Target, a nuclear transport factor 2 family protein from Prevotellaceae: MELSKEDTAQMLKLCDTAMEQLKAKDYNHVLASLYEYTDSTQEIKPLSEKTRKRYLNKFKTFPVLEYTRIYYSFQLEGCNDVKYAVTFATAEQAGTPEPAKTSYMFNPVKVDGTWKLCVKTPADQIDMTLR
Starting binder, a nanobody: QVQLQESGGGLVQPGGSLRLSCAASGTNIRYKLMGWYRQAPGKERELVASIFNPRFIDYAESVEGRFTISRDNVKNTLYLQMNSLKPEDTAMYYCRDENTDSWGQGTQVTVSS

The two are predicted to dock like this:
């Protein structure tokens, strides 16, 4: 299935909305809207309580002070990546010459005809662990 | 070029302790978000702990209170002190530079009686 310009716009809007919500510290809203892939069932489902708790802690520990989209790659309904650089502490707060940064990555995926965001971390990428 | 080398794994009885080390070269860990991950056979690799500095430390719920992440900026080495070890802590443990997505080769921890 070929992705349309409308599909691309919808995926980018979902990702940017999630990042703005994280910047606003609206964590419950973001977490309620996120999905995860479960290897054992091979299903895409809303975040489990365990995963939600894990990501809430991540978002609180590394808050989004500022963000910049590094890249996106939209290919098929399940082959989509969006990556953001996240500043989580100013240089003063971090005690470093430069602001402290990490990255957040999302995978837009189509679930029941609508675009949703899956969370993606190295822990969610099984084949990348031993390259 | 970033290189990360883990050490300190081994076989230990339940309730025992181990201290893992990750010697880094080609990067200055003082300015990096660093992490320890673990992977048991047949399971996903999971975050154990991460540290930027003492004000920015994250622990997995399953290890909080038992494990302590730390670093020595002079030795450019990341540590994981593992206390009160349980059989479910058995895994390959990996050091990671979160900023560059660089991984070490891993060190095996086996907790069994």
């Amino acid at each position: 299935m070929e992705l349309s310009k409308e599909d691309t716009a919808q995926m980018l809007k979902l990702c940017d909305t999630a990042m703005e919500q994280l910047k606003a510290k609206d964590y419950n809203h973001v977490l309620a809207s996120l999905y995860e892939y479960t290897d054992s069932t091979q299903e895409i489902k809303p975040l489990s309580e365990k995963t939600r708790k894990r990501y809430l802690n991540k978002f609180k520990t590394f808050p989004v002070l500022e963000y910049t989209r590094i890249y996106y790659s939209f290919q098929l309904e399940g082959c989509n990546d969006v990556k953001y650089a996240v500043t989580f502490a100013t240089a003063e707060q971090a005690g470093t010459p430069e602001p402290a940064k990490t990255s957040y990555m999302f995978n837009p995926v189509k679930v029941d005809g609508t675009w949703k965001l899956c969370v993606k971390t190295p822990a969610d990428q099984i084949d990348m662990t031993l390259r | 070029q970033v290189q990360l080398q883990e050490s300190g794994g081994g076989l230990v009885q339940p309730g025992g302790s181990l201290r893992l080390s990750c010697a880094a070269s080609g990067t200055n860990i003082r300015y990096k978000l660093m992490g320890w991950y673990r992977q048991a056979p047949g399971k996903e690799r999971e975050l154990v702990a991460s540290i930027f500095n003492p004000r920015f430390i994250d622990y997995a719920e399953s290890v909080e209170g038992r494990f302590t992440i730390s670093r020595d900026n002079v030795k450019n080495t990341l540590y994981l002190q593992m206390n009160s070890l349980k059989p479910e802590d058995t895994a390959m443990y990996y050091c990671r530079d979160e900023n560059t997505d660089s991984w070490g080769q891993g060190t095996q921890v086996t907790v069994s009686s």

Residues are numbered sequentially along each chain as shown, so the nanobody's numbers won't match the usual antibody schemes. The structures here are computed models, and every effect on binding comes from a computed interface score, not from an experiment.

The site on the target mixes several kinds of surface. One helix carries Lys50, Lys53, Arg54, Asn57, Lys58 and Thr61, so it is rich in positive charge, with the nonpolar Phe62 just beyond it. Next to that are strand residues Phe88, Ala89 and Ala100, and a loop through Gly95, Thr96 and Pro97. The chain's end, from Asp127 to Arg131, forms another edge.

In the starting model, the binder's first loop (CDR1) placed Tyr31 against the target's Thr96 and Pro97, and Leu33 against Phe62 and Thr102. In the second loop (CDR2), Phe52 and Phe56 covered the nonpolar strand surface, Asn53 hydrogen-bonded to the backbone of Ala94, and Asp58 formed a salt bridge with Arg54. Glu61, just after that loop, paired with Lys53. In the third loop (CDR3), Asn99 hydrogen-bonded to the backbone of Lys101. This design was the first reference.

The first candidate paired Phe56 to Ser with Tyr59 to Trp, both in CDR2. Together, the mutations appear detrimental to predicted binding, so the reference stayed. Phe56 had rested against the target's Phe88 and Ala89, while Tyr59 only grazed Arg54 and Asn57. The new complex could not be modelled with confidence, so its contacts can't be read. A likely factor is that serine is too small and polar to replace phenylalanine's nonpolar cover.

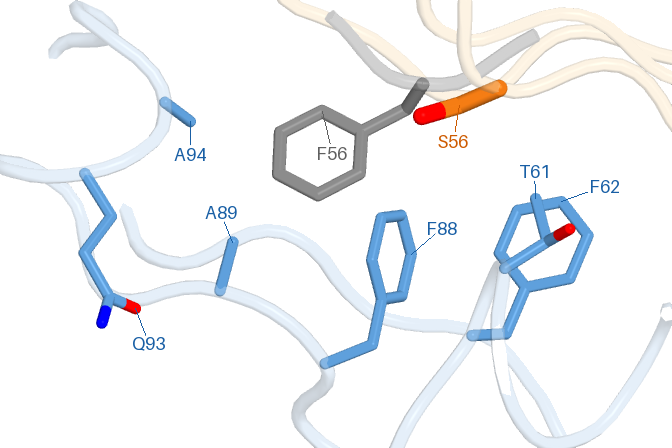
Phe56 to Ser, with the old side chain in gray, the new one in orange and the target's Thr61, Phe62, Phe88, Ala89, Gln93 and Ala94 in blue. The close-ups each come from a single predicted structure, whose polar contacts are dashed; the text counts only contacts that most of the models share.

Next came Phe56 to Glu with Asp58 to Glu. I'd call this pair a clear loser for binding the target, by prediction, and by a large margin; the reference was kept. Phe56 had the same nonpolar neighbors as before, and Asp58 had its salt bridge with Arg54, a hydrogen bond to Asn57 and contact with Phe62. No trustworthy arrangement emerged for the double mutant. Glutamate at 58 keeps the negative charge, so the likelier problem is a charged group at 56, facing Phe88 and Ala89.

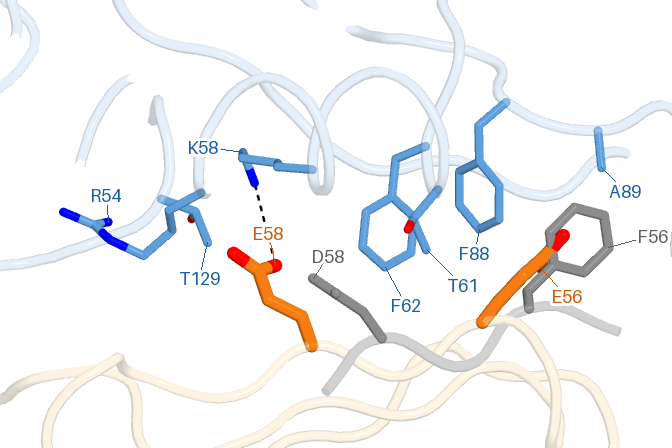
Phe56 to Glu and Asp58 to Glu, with the target's Arg54, Lys58, Thr61, Phe62, Phe88, Ala89 and Thr129.

The third candidate combined Phe56 to Ile with Asp58 to Lys. The pair likely makes the binder, relative to the reference, much looser, according to the prediction, and it was not carried forward. The model again gave no dependable placement. Isoleucine at least stays nonpolar, whereas lysine reverses the charge at 58, where aspartate had paired with the target's Arg54. Repulsion between like charges is a plausible reason, though the two mutations weren't separated.

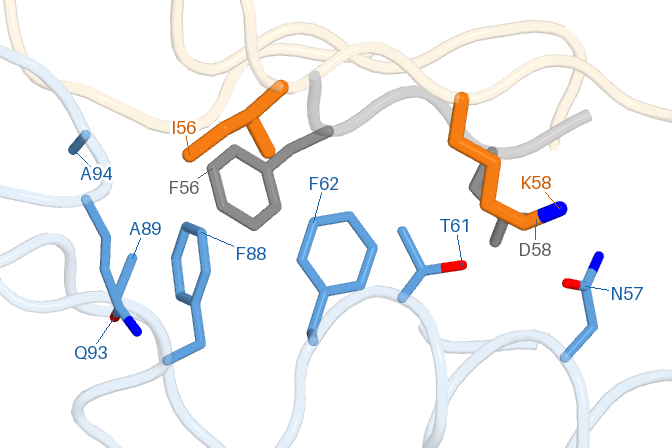
Phe56 to Ile and Asp58 to Lys, with the target's Asn57, Thr61, Phe62, Phe88, Ala89, Gln93 and Ala94.

Position 58 changed again in the next candidate, this time Asp58 to Phe, alongside Arg30 to Lys in CDR1. Assessed together, they gave a binder predicted to outperform the reference, and it became the new reference. Residue 30 had no steady contact before or after. Phe58 gave up the salt bridge and hydrogen bond but lay against the target's Asn57, Lys58 and Phe62. The broad aromatic ring may repay the lost polar contacts by covering more of this surface.

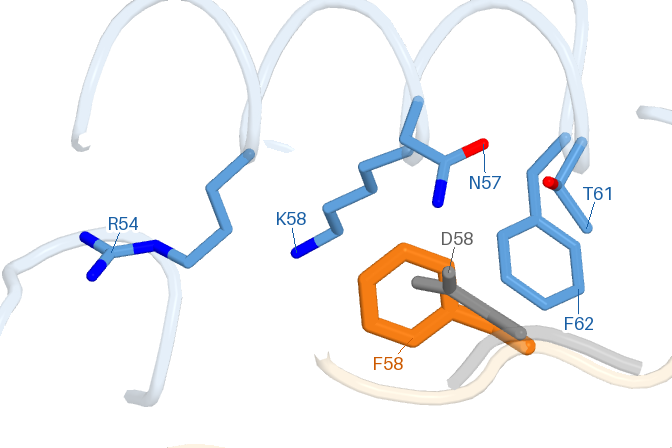
Asp58 to Phe, with the target's Arg54, Asn57, Lys58, Thr61 and Phe62.

Then came Tyr31 to Ile and Asn53 to Trp. So, the double mutant versus the reference: the variant is predicted to bind far weaker, and it was dropped. Tyr31 had covered Thr96 and Pro97, and Asn53 had hydrogen-bonded to the backbone of the target's Ala94. Neither replacement could be placed reliably. Tryptophan is far bulkier than asparagine, which may be hard to fit at 53, but the pair leaves the blame unassigned.

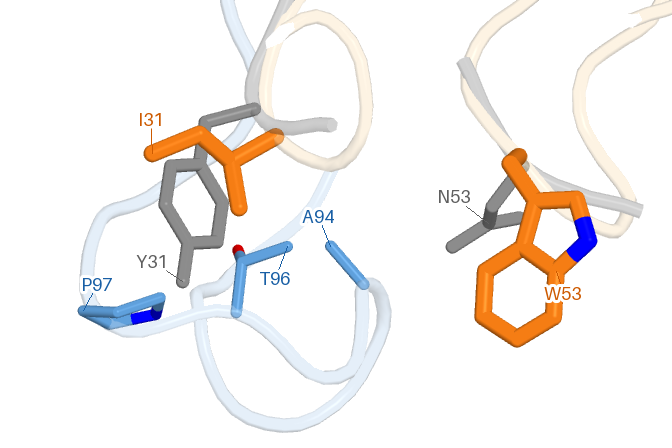
Tyr31 to Ile and Asn53 to Trp, with the target's Ala94, Thr96 and Pro97.

The next pair was Phe56 to Asn and Tyr59 to Val. My guess, following the prediction, is that it weakens binding; the reference stayed. Asn56 hydrogen-bonded to the backbone of the target's Thr61 and still touched Phe88, but lost Ala89. Val59 lost Tyr59's light contact with Asn57. Elsewhere, Glu61 reached Lys50, while Asn53 lost its hydrogen bond to Ala94. The new polar contact at 56 probably didn't make up for the nonpolar cover that phenylalanine had given.

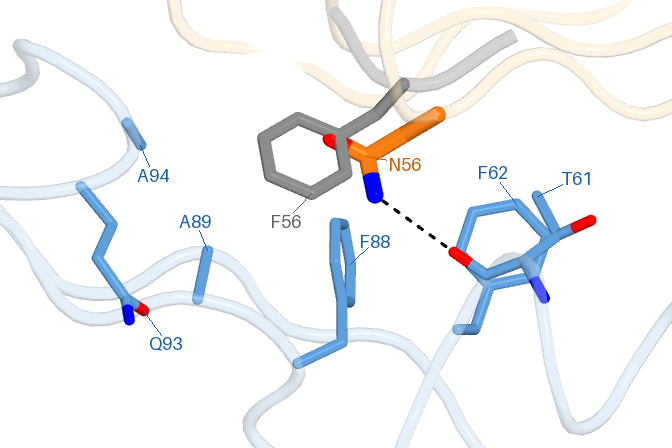
Phe56 to Asn, with the target's Thr61, Phe62, Phe88, Ala89, Gln93 and Ala94.

Ser50 to Arg and Phe56 to Ala followed. The combination appears strongly detrimental to predicted binding, and the reference held. The binder shifted on the target. Ala56 touched only Thr61 and Phe62, lightly, and Arg50 grazed Thr102 where Ser50 had grazed Phe62. Glu61 gained a salt bridge with Lys50, but hydrogen bonds from Asn53 and Arg55 to the backbones of Ala94 and Gln93 disappeared, as did Phe58's contact with Asn57. Alanine's small side chain likely left much of the aromatic surface uncovered.

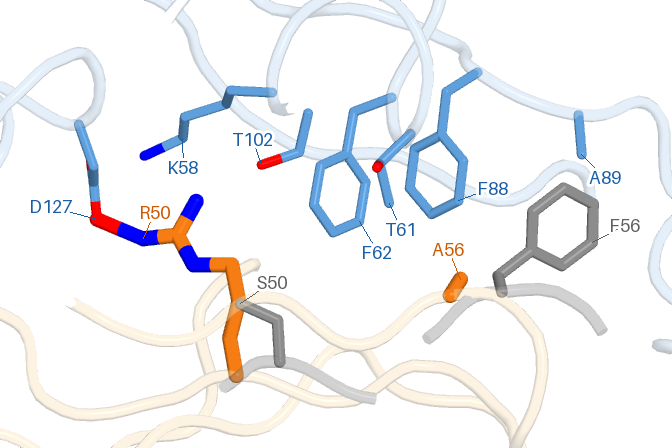
Ser50 to Arg and Phe56 to Ala, with the target's Lys58, Thr61, Phe62, Phe88, Ala89, Thr102 and Asp127.

The next candidate carried Tyr59 to Pro in CDR2 and Asp101 to Gly in CDR3. I'd call the pair a winner for binding the target, as predicted, and it became the new reference. The binder's pose shifted. Residue 59 now made a hydrogen bond to Arg54 through its own backbone, and Gly101 kept only light contacts, with Thr129 and Arg131. Leu33 gained Met128 and Phe58 gained Arg54, while Asn99 lost its bond to Lys101's backbone. The extra nonpolar contact may have helped, but these contacts can't divide the credit.

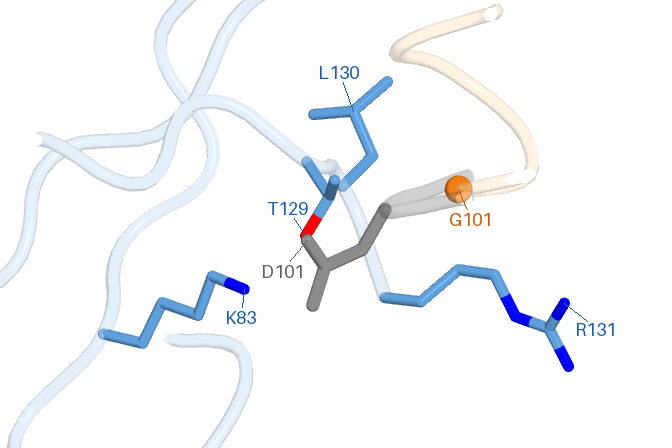
Asp101 to Gly, with the target's Lys83, Thr129, Leu130 and Arg131.

Two CDR3 mutations came next, Arg96 to Asn and Asn99 to Gly. The pair likely makes the binder, relative to the reference, looser, according to the prediction, so nothing was carried forward. Arg96 had lightly touched Asp127 and Thr129, and Asn96 held no steady contact. Gly99 kept a slight touch on Leu130 but lost Arg131. Losing a positive side chain near the negative Asp127 is one possible cause.

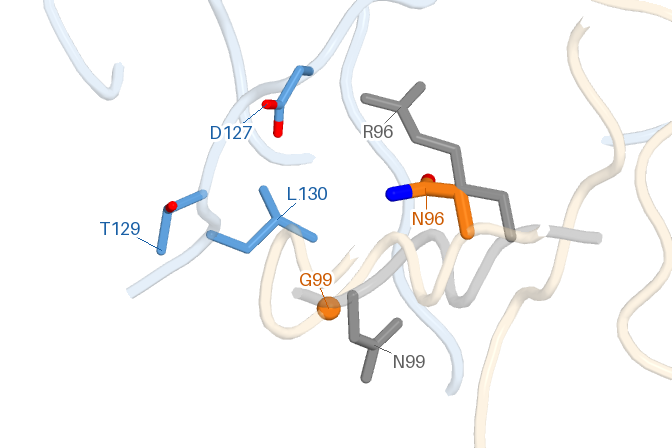
Arg96 to Asn and Asn99 to Gly, with the target's Asp127, Thr129 and Leu130.

Tyr31 to Val was then joined with Phe58 to Tyr. Assessed as a pair, they gave a binder predicted to outperform the reference, and it took over that role. Val31 kept Thr96 but let go of Pro97. Tyr58 still lay against Asn57, Lys58 and Phe62, and added a hydrogen bond to the backbone of Arg54, though it gave up side-chain contact with Arg54 and Ile126. In CDR3, Arg96 and Asn99 gained hydrogen bonds to the backbones of Ile126 and Leu130, while Leu33 lost Met128. Tyrosine's hydroxyl plausibly helps by adding a polar contact to an aromatic ring.

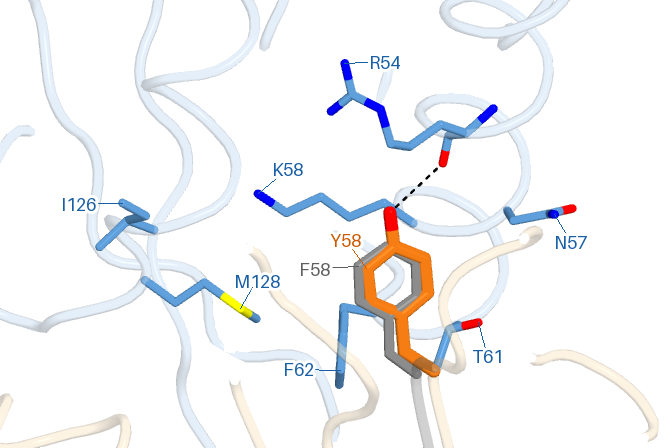
Phe58 to Tyr, with the target's Arg54, Asn57, Lys58, Thr61, Phe62, Ile126 and Met128.

Next were Ser50 to Ala and Tyr58 to Arg. So, this double mutant versus the reference: the variant is predicted to bind far weaker, and it was set aside. Ser50 had made only a light contact with Met128, whereas Tyr58 held the set of contacts just described. The complex had no reliable model. Arginine brings positive charge close to the target's Arg54 and Lys58, so repulsion is a reasonable suspicion.

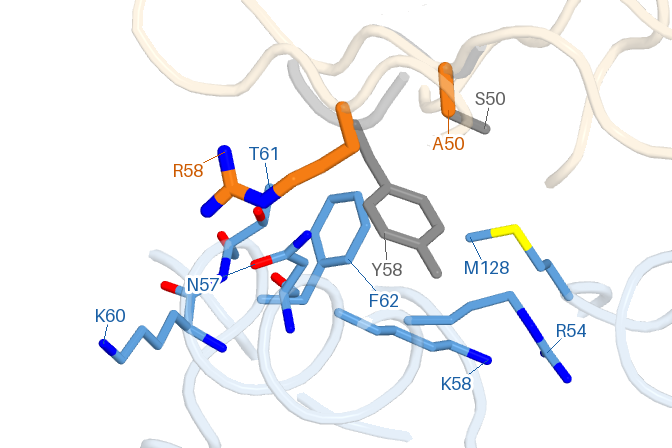
Ser50 to Ala and Tyr58 to Arg, laid onto the earlier design's pose, with the target's Arg54, Asn57, Lys58, Lys60, Thr61, Phe62 and Met128.

Leu33 to Phe and Ser50 to Lys were tried together. My guess, again from the prediction, is that they greatly weaken binding; the reference was unchanged. Leu33 had sat against the target's Phe62, and Ser50 had skimmed Met128. No contacts could be assigned with confidence afterwards. Both new side chains are larger than the old ones, so crowding is possible, but the result doesn't say which mutation matters more.

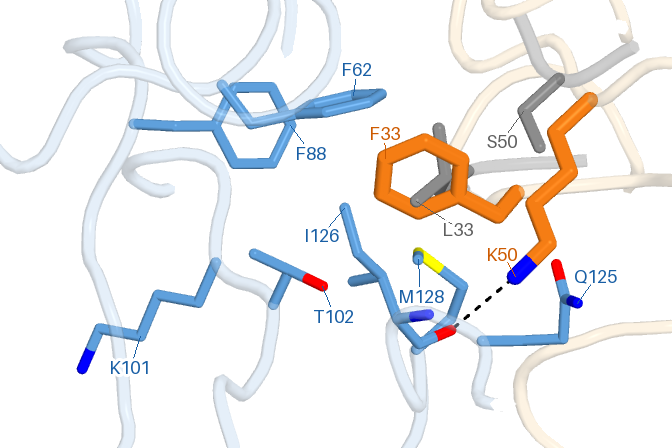
Leu33 to Phe and Ser50 to Lys, with the target's Phe62, Phe88, Lys101, Thr102, Gln125, Ile126 and Met128.

The following candidate had Lys30 to Phe and Phe52 to Ile. The two appear severely detrimental to predicted binding, and they were not kept. Lys30 had only brushed Gly95 and Thr96. Phe52 had been much more engaged, resting against Phe88, Ala94, Thr96 and Ala100. The model lost its certainty about the complex. Isoleucine is nonpolar but lacks the flat aromatic ring, which may explain part of the drop.

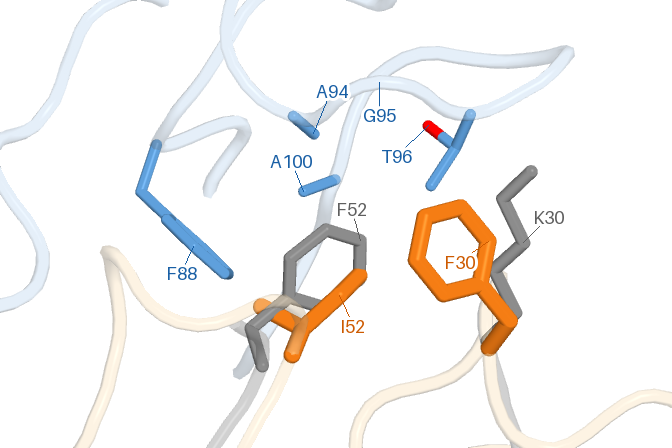
Lys30 to Phe and Phe52 to Ile, with the target's Phe88, Ala94, Gly95, Thr96 and Ala100.

Asn53 to Gly and Tyr58 to His came next. I'd call the pair a heavy loser for binding the target, by prediction, and the reference stood. His58 kept the contacts with Asn57, Lys58 and Phe62 but not the hydrogen bond to Arg54's backbone. Gly53 lost Asn53's faint touch on Ala94. In CDR3, Arg96 and Asn99 lost their hydrogen bonds to Ile126 and Leu130, and Glu98 came away from Met128. The lost polar contacts probably contributed, although their cause isn't clear.

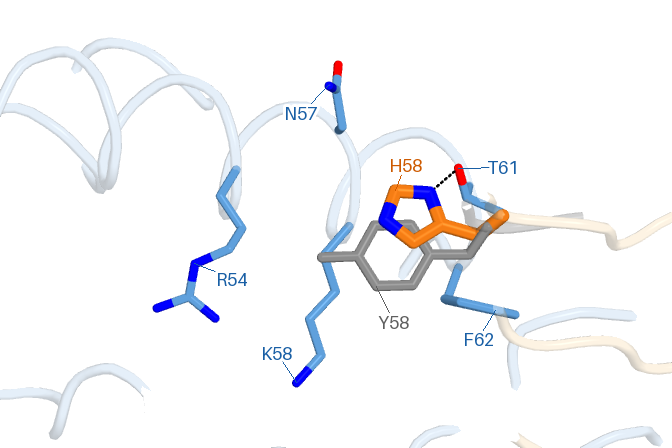
Tyr58 to His, with the target's Arg54, Asn57, Lys58, Thr61 and Phe62.

Leu33 to Phe returned, now with Ile57 to Thr. The pair likely makes the binder, relative to the reference, far looser, according to the prediction, and it was rejected. Leu33 had been against Phe62, and Ile57 had only a light contact with Thr61. Again, no firm pose came out. Phenylalanine may be too large at 33, a suspicion strengthened by its earlier poor showing, though each time it had a partner.

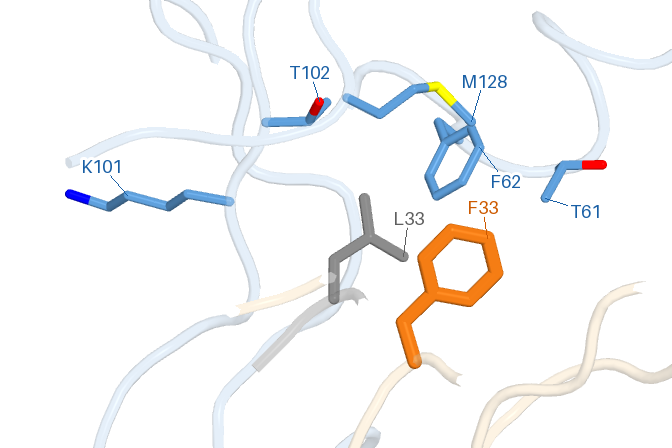
Leu33 to Phe, with the target's Thr61, Phe62, Lys101, Thr102 and Met128.

Asn53 to Ser was next paired with Phe56 to Tyr. Assessed together, they gave a binder predicted to perform about like the reference, which was retained. Tyr56 kept both Phe88 and Ala89. Ser53 lost the faint touch on Ala94, and Phe52 drew away from Thr96. Keeping an aromatic ring at 56 is the simplest explanation for how little changed.

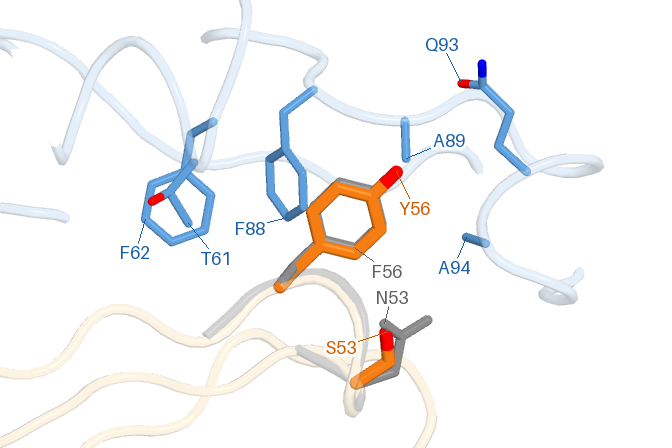
Asn53 to Ser and Phe56 to Tyr, with the target's Thr61, Phe62, Phe88, Ala89, Gln93 and Ala94.

Phe56 to Tyr then appeared once more, with Gly101 to Arg. So, this variant versus the reference: it is predicted to bind weaker, and the reference remained in place. Tyr56 held Phe88 and Ala89 as before. Arg101 gained contact and a hydrogen bond with Thr129, but its positive charge sat close to the target's Lys83. Tyr58 gained Ile126, while Arg96 and Asn99 lost their backbone hydrogen bonds to Ile126 and Leu130. Like-charge repulsion near Lys83 is a fair suspect.

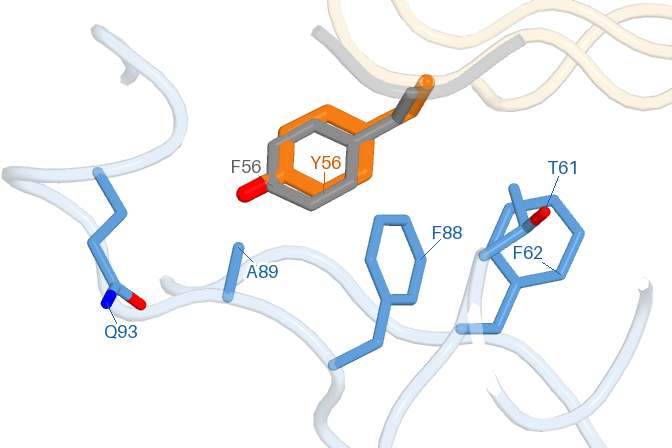
Phe56 to Tyr, with the target's Thr61, Phe62, Phe88, Ala89 and Gln93.

That was the last candidate, and the best design overall is the one that introduced Val31 and Tyr58. It also carries Lys30, Pro59 and Gly101, and it is predicted to bind far better than the starting nanobody.

Final binder: QVQLQESGGGLVQPGGSLRLSCAASGTNIKVKLMGWYRQAPGKERELVASIFNPRFIYPAESVEGRFTISRDNVKNTLYLQMNSLKPEDTAMYYCRDENTGSWGQGTQVTVSS

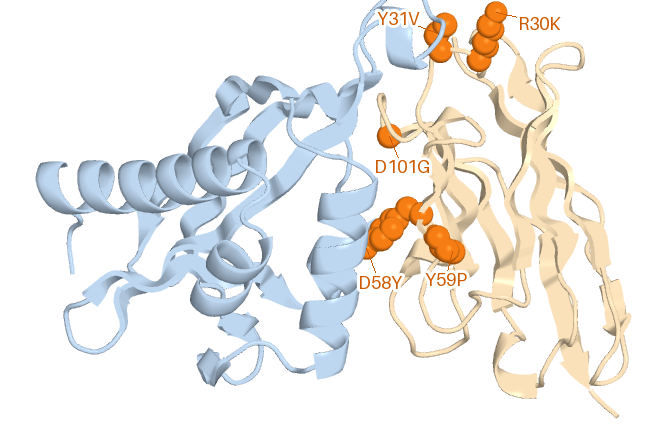
The whole final complex, with the target in pale blue, the binder in pale orange and the side chains that differ from the start as orange spheres.

What does this target want from a binder? The predictions favor an aromatic core in CDR2. Position 52 holds phenylalanine against Phe88, Ala94, Thr96 and Ala100, and its one replacement, isoleucine, came in a pair that fared very badly. Position 56 needs a ring over Phe88 and Ala89: phenylalanine serves, and tyrosine kept the same contacts, while every pair with a small, polar, charged or merely aliphatic side chain there lost ground.

Position 58 favors an aromatic side chain, best of all tyrosine, which covers Asn57, Lys58 and Phe62 and hydrogen-bonds to Arg54's backbone. Positive charge there is best avoided beside Arg54 and Lys58. At 33, leucine against Phe62 looks safer than phenylalanine. At 50, a small serine seems preferable to lysine or arginine, though both were tested only with partners. A small valine at 31 is compatible with a strong prediction.

At the far edge, Arg96 and Asn99 are worth keeping for their hydrogen bonds to the backbones of Ile126, Lys101 and Leu130, and glycine at 101 looks safer than arginine near Lys83. Glu61 suits the positive helix through its salt bridge with Lys53. Since the mutations came in pairs, these preferences are leads to test one at a time, and only an experiment can show whether the design binds.